Interviewer: The binder covers a surface of strands, adjoining loops and short helical stretches on an archaeal PRC-barrel domain protein.

The target sequence is: MKMFATSLKGKRIMTTEGEELGDIDSIVVDTDSGGLQHVLIRPTESVDPKLFKTDSEGRLVLPFSGIKSVKDVVVMELK

The starting minibinder, 86 residues long, is: GLVFIDKVIVSKRKRNAKATVRFVSEKGTDTFIFVFPFSEVGEYQVDDDNELVDIKNLMKAVISELIAEGMEEPKIVGRAILNIQN

This is the structural model for those sequences.
């Protein structure tokens, strides 16, 4: 999909099951290909961070490939 | 030597990108912070294959700065965290 990576900042992420995870904070990019690898999510207080892979700053580390739609809200499928 | 672009802070308001870079060689590790205007490195458009179109411009800019600093044969590897700010 064509967009600016800067447009993802601050968008709310929800799961396909309707659960709100938090907001997009950062994107992990492969420097060789430019491929988008992961999104780093600032979780809501209701999210248990132990249920997810997290980085050293406590952000959720989710695969970019799980994103199903990007509109006012980002919808992600978790496996 | 090997170059790791650890983090790129992209400021929409300032219209620049600030890169935190490590250069690793047999002499040790040198750390740099470079600031590039959008006119030089682009605004980070994502194409239909989910790839950043402007990543090569950033890589060229980082390599150029490292050569100017006297670093020998810089080669960029790995992944970078792109942090976007207003």
């Amino acid at each position: 999909m064509k967009m600016f990576a800067t447009s993802l900042k601050g968008k709310r992420i929800m799961t396909t099951e309707g659960e709100e995870l938090g907001d997009i904070d950062s994107i992990v990019v492969d420097t060789d290909s430019g491929g988008l690898q992961h999104v780093l999510i600032r979780p809501t207080e209701s999210v248990d961070p132990k249920l997810f892979k997290t980085d050293s700053e406590g952000r959720l580390v989710l695969p970019f490939s799980g994103i199903k739609s990007v509109k006012d809200v980002v919808v992600m499928e978790l496996k | 030597g090997l170059v790791f672009i650890d983090k790129v802070i992209v400021s929409k308001r300032k219209r620049n990108a600030k890169a935190t870079v490590r250069f690793v060689s047999e002499k040790g590790t040198d750390t740099f912070i470079f600031v590039f205007p959008f006119s030089e490195v682009g605004e980070y458009q994502v194409d239909d294959d989910n790839e950043l179109v402007d990543i090569k411009n950033l890589m060229k800019a980082v390599i150029s700065e490292l050569i100017a600093e006297g670093m020998e044969e810089p080669k960029i590897v790995g992944r970078a965290i792109l942090n976007i700010q207003n």

How do they meet?

Designer: Largely through backbone hydrogen bonds. Binder Y44 and V46 pair with target A5 and M3, while binder G78, A80 and L82 pair with target T31, V29 and I27. Another binder segment follows the target's G34 to L36 loop. All structures and binding effects here are computed predictions, and none is measured.

Interviewer: What does the swap D48V do?

Designer: It is predicted to be highly advantageous, so this candidate becomes the incumbent, the design later swaps build on. Aspartate rests against target K2, whereas valine bonds backbone to backbone with target M1 and touches M1, F64 and V70. That greasy patch probably suits valine better than a charge. Nearby, binder E51 replaces N50 as the backbone partner of target L36.

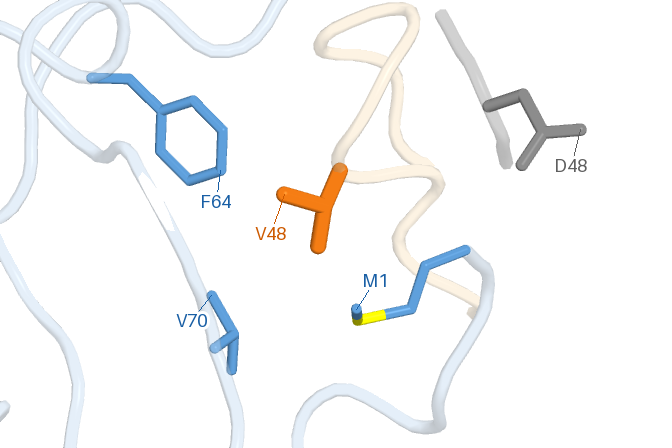
D48V, with the old binder laid onto the new pose, shows the old side chain in gray, the new in orange, and target M1, F64 and V70 in blue. Here and below, any dashes link polar atoms that lie close in one sampled model; the discussion ignores those that don't recur across predictions.

Interviewer: How about V46S with E51D?

Designer: The pair is predicted to be severely damaging. In the incumbent, V46 pairs with target M3 and touches A5, while E51 pairs with target L36 and touches F64 and S65. The candidate cannot be placed reliably on the target. Both replacements favor strands less, which may matter, but neither is isolated.

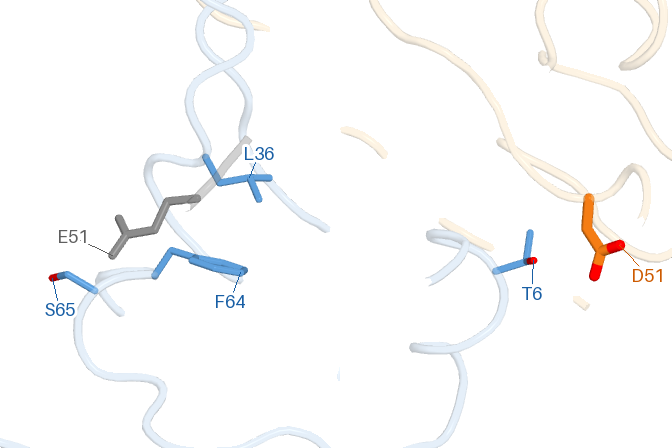
E51D is laid onto the earlier design's pose beside target T6, L36, F64 and S65.

Interviewer: And G78D?

Designer: This is predicted to be very damaging too. Glycine's backbone hydrogen-bonds to target T31, and with aspartate no dependable bound arrangement emerges. The loop may need glycine's small size or its freedom to bend.

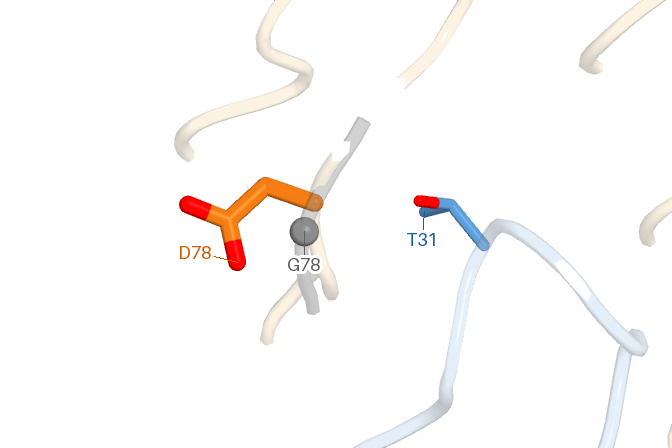
G78D appears beside target T31.

Interviewer: What happens with Q45F and R79V together?

Designer: They are predicted to be strongly damaging. Phenylalanine contacts target F4 as glutamine does. Arginine lies across target V28, V29 and Q37, but valine reaches only V29. Lost reach is a plausible cause, though either swap could contribute.

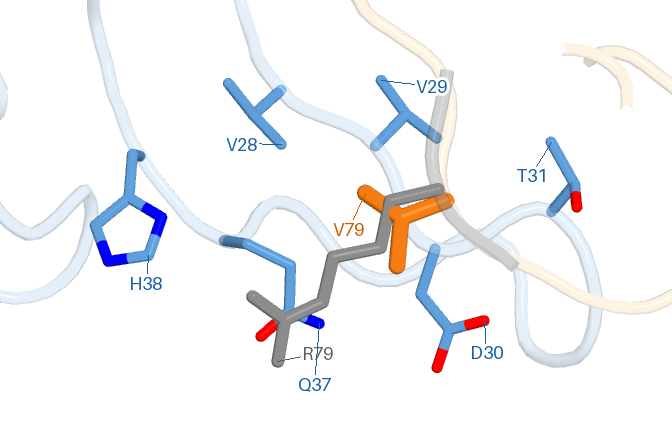
R79V is shown with target V28 to T31, Q37 and H38.

Interviewer: How does L82F fare?

Designer: It is predicted to be tolerated, without a clear gain, so leucine stays. Both residues pair with the backbone of target I27 and nestle against I27 and V29. There seems to be room for a ring, but little reward.

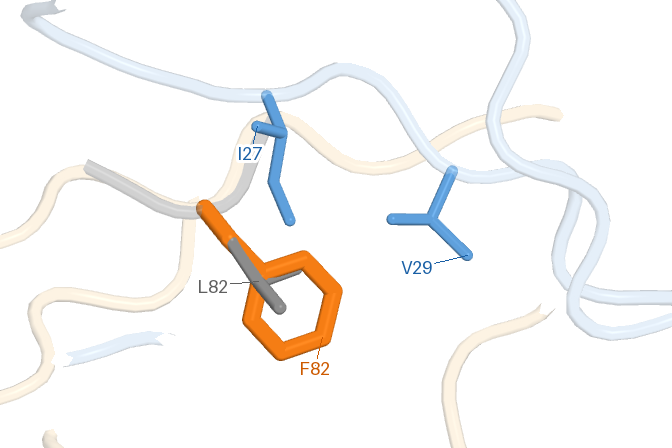
L82F sits beside target I27 and V29.

Interviewer: What about D49E?

Designer: The prediction is neutral, and the incumbent stands. Either acid hydrogen-bonds to the backbone of target M1, so the extra length apparently adds nothing.

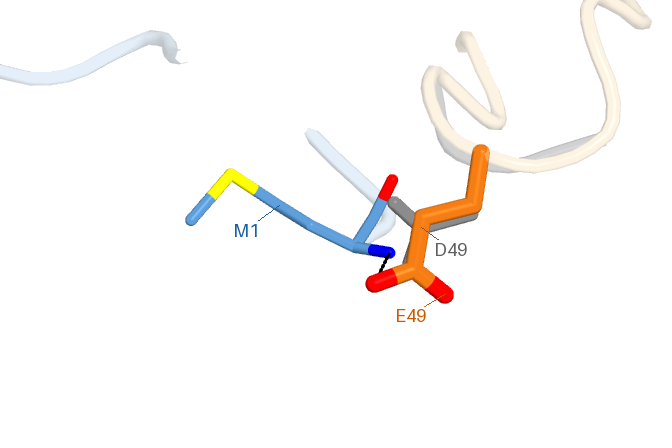
D49E is drawn with target M1.

Interviewer: What comes of Y44L?

Designer: This swap is predicted to be advantageous and is carried forward. Leucine keeps tyrosine's backbone bond to target A5, and binder E51 loses its touch on target S65. Those contacts don't explain the gain.

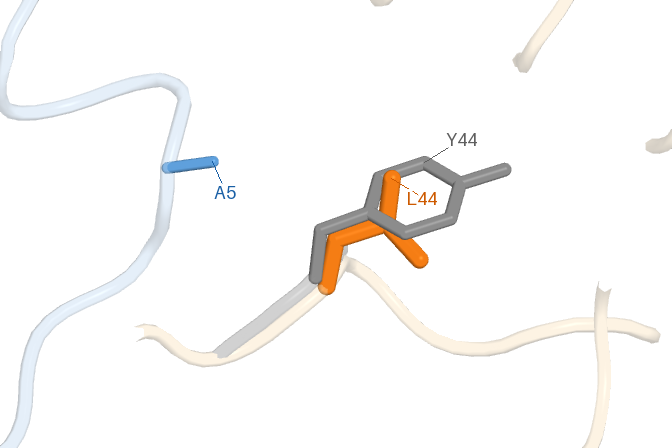
Y44L appears next to target A5.

Interviewer: And E43P combined with I81F?

Designer: That candidate is predicted to be heavily damaging. Binder position 43 still touches target F4, and phenylalanine at 81 adds target V28 to the existing L40 contact, so the contacts offer no clear cause. Proline might constrain the loop, or the ring might fit awkwardly.

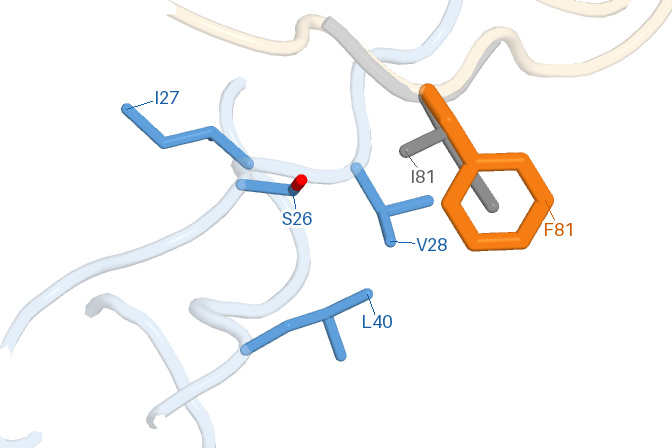
I81F is shown with target S26, I27, V28 and L40.

Interviewer: What does V48Y do?

Designer: Tyrosine is predicted to be damaging, so valine remains. The backbone bond to target M1 survives, and tyrosine touches target M3 and F64 as well as V70, valine's partner in this incumbent. Taken with the aspartate result, this suggests the patch prefers something compact and nonpolar, even when a larger residue reaches more of it.

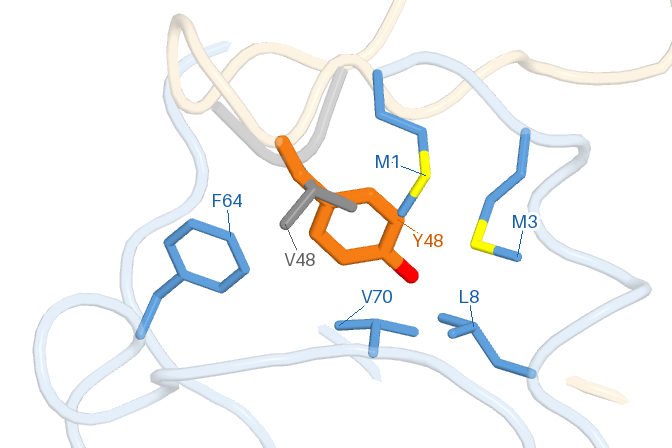
V48Y sits among target M1, M3, L8, F64 and V70.

Interviewer: How about V77S?

Designer: It is predicted to be tolerated, leaving the incumbent unchanged. Valine only grazes target T31, while serine's version has a backbone hydrogen bond to it. A new hydrogen bond need not pay, perhaps because its partners give up bonds to water.

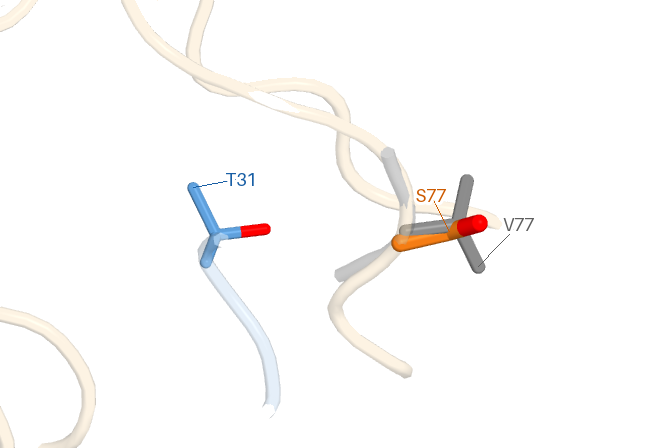
V77S is drawn beside target T31.

Interviewer: And E43Q?

Designer: Essentially no change is predicted, and glutamate stays. Both side chains lean on target F4, which suggests that this contact does not depend on the negative charge.

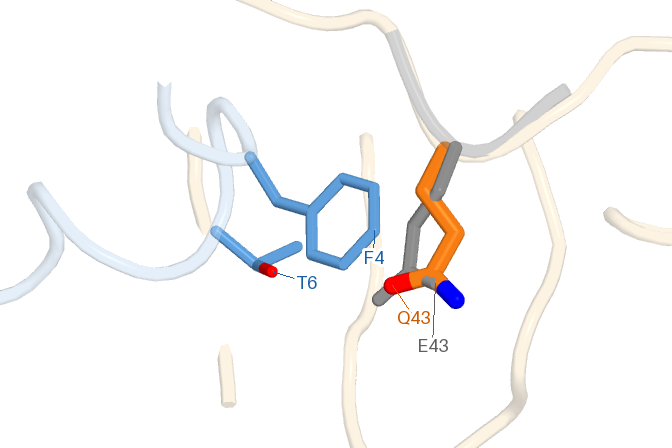
E43Q appears with target F4 and T6.

Interviewer: What about E51L plus I55L?

Designer: Together they are predicted to be very damaging. E51 pairs with target L36 and touches F64, but leucine there holds no lasting contact. Binder position 55 moves from target T31 and G34 to V29, and binder I76 also loses T31. The segment seems to sit differently on the target loop, though the blame cannot be divided.

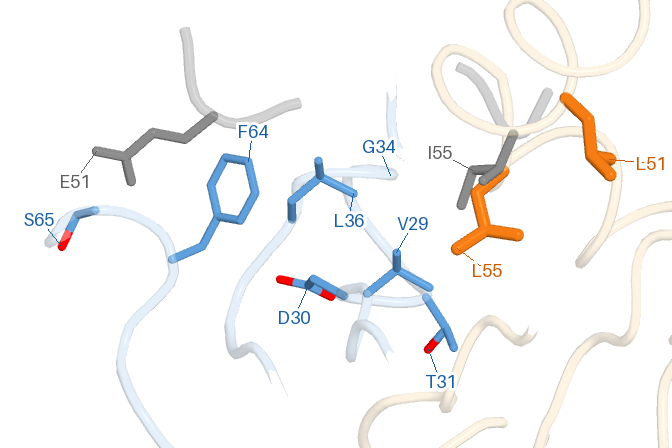
E51L and I55L are shown with target V29 to T31, G34, L36, F64 and S65.

Interviewer: How does L82I compare?

Designer: Isoleucine is predicted to be tolerated, but it is not kept. It preserves the backbone bond to target I27 and the packing against I27 and V29. Alongside phenylalanine, it suggests that several hydrophobic shapes fit here.

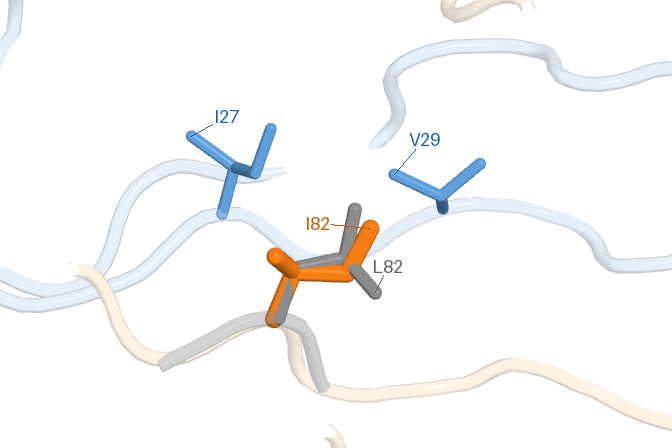
L82I lies next to target I27 and V29.

Interviewer: What happens with R79L?

Designer: This swap is predicted to be severely damaging. Arginine covers target V28, V29 and Q37 and hydrogen-bonds to Q37, whereas leucine touches V28 and D30. Farther away, binder L44 loses its backbone bond to target A5. Arginine probably suits this spot because its long stem covers the valines and its polar tip reaches the glutamine, a combination neither leucine nor valine offers.

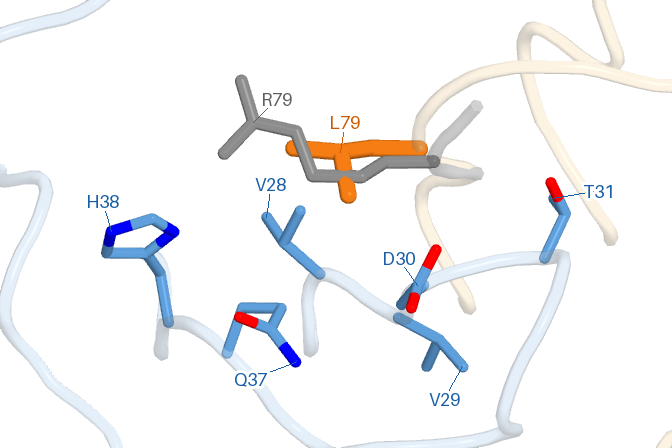
R79L is drawn with target V28 to T31, Q37 and H38.

Interviewer: And V53A with I84L?

Designer: The pair is predicted to be advantageous, and both swaps enter the incumbent. Alanine keeps the backbone bond to target G34 but gives up valine's packing on V29 and L36. Leucine at 84 still touches target A5 and K9 and pairs with D25, trades T6 and L8 for S26, and adds a backbone hydrogen bond to K9. Elsewhere, binder V46 gains target L36, while binder N83 loses its bonds to target D25 and S26. The benefit may lie in this repacking, and neither swap can take sole credit.

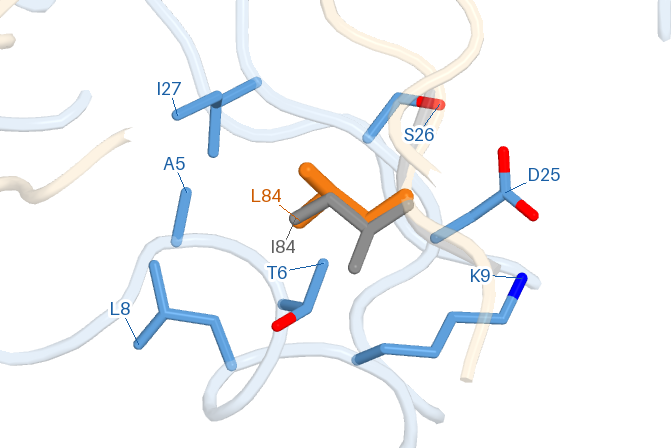
I84L sits among target A5, T6, L8, K9 and D25 to I27.

Interviewer: What does A53Q do?

Designer: It is predicted to be highly damaging, so alanine stays. The backbone bond to target G34 disappears, and glutamine finds no stable partner. Binder E51 also loses target L36 and F64, and binder V48 loses target V70. A long polar side chain may dislodge a segment where alanine and valine both fit.

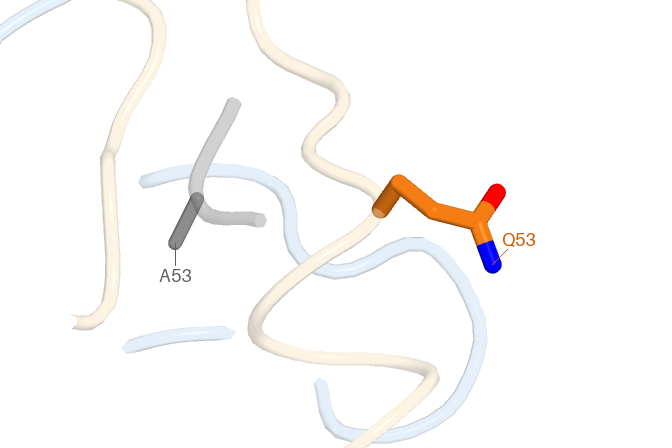
A53Q is shown with the old binder laid onto the new pose and no target residue near enough to draw.

Interviewer: Which design comes out best overall?

Designer: The one carrying Y44L, D48V, V53A and I84L. It is predicted to be far better than the start, and its interface is modelled with confidence.

Its sequence is: GLVFIDKVIVSKRKRNAKATVRFVSEKGTDTFIFVFPFSEVGELQVDVDNELADIKNLMKAVISELIAEGMEEPKIVGRAILNLQN

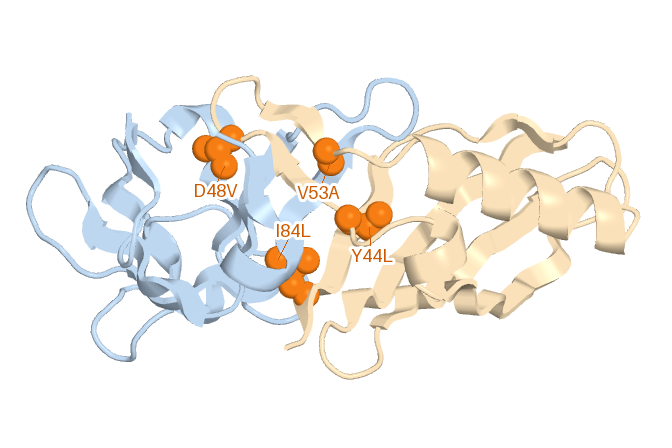
The whole final complex shows the target in pale blue and the binder in pale orange, with side chains that differ from the start as orange spheres.

Interviewer: So what does this target want from a binder?

Designer: The predictions favor preserving the backbone pairing: binder 44, 46 and 48 along target M1 to A5, binder 51 and 53 on target L36 and G34, and binder 78, 80, 82 and 84 along target D25 to T31.

On that frame, they favor a compact hydrophobic residue at binder 48, facing target F64 and V70, glycine at 78, and arginine at 79, reaching across target V28 and V29 to Q37. Leucine is preferred to tyrosine at binder 44, and alanine at 53 does well together with leucine at 84. Binder 82 accepts several hydrophobic side chains, while 43, 49 and 77 allow modest changes.

They argue against aspartate or tyrosine at binder 48, glutamine at 53, aspartate at 78 and shorter hydrophobic residues at 79. The swaps V46S with E51D, E51L with I55L, and E43P with I81F are disfavored as pairs. Above all, they favor side chains that leave the paired backbones seated, since extra contacts alone do not ensure better predicted binding.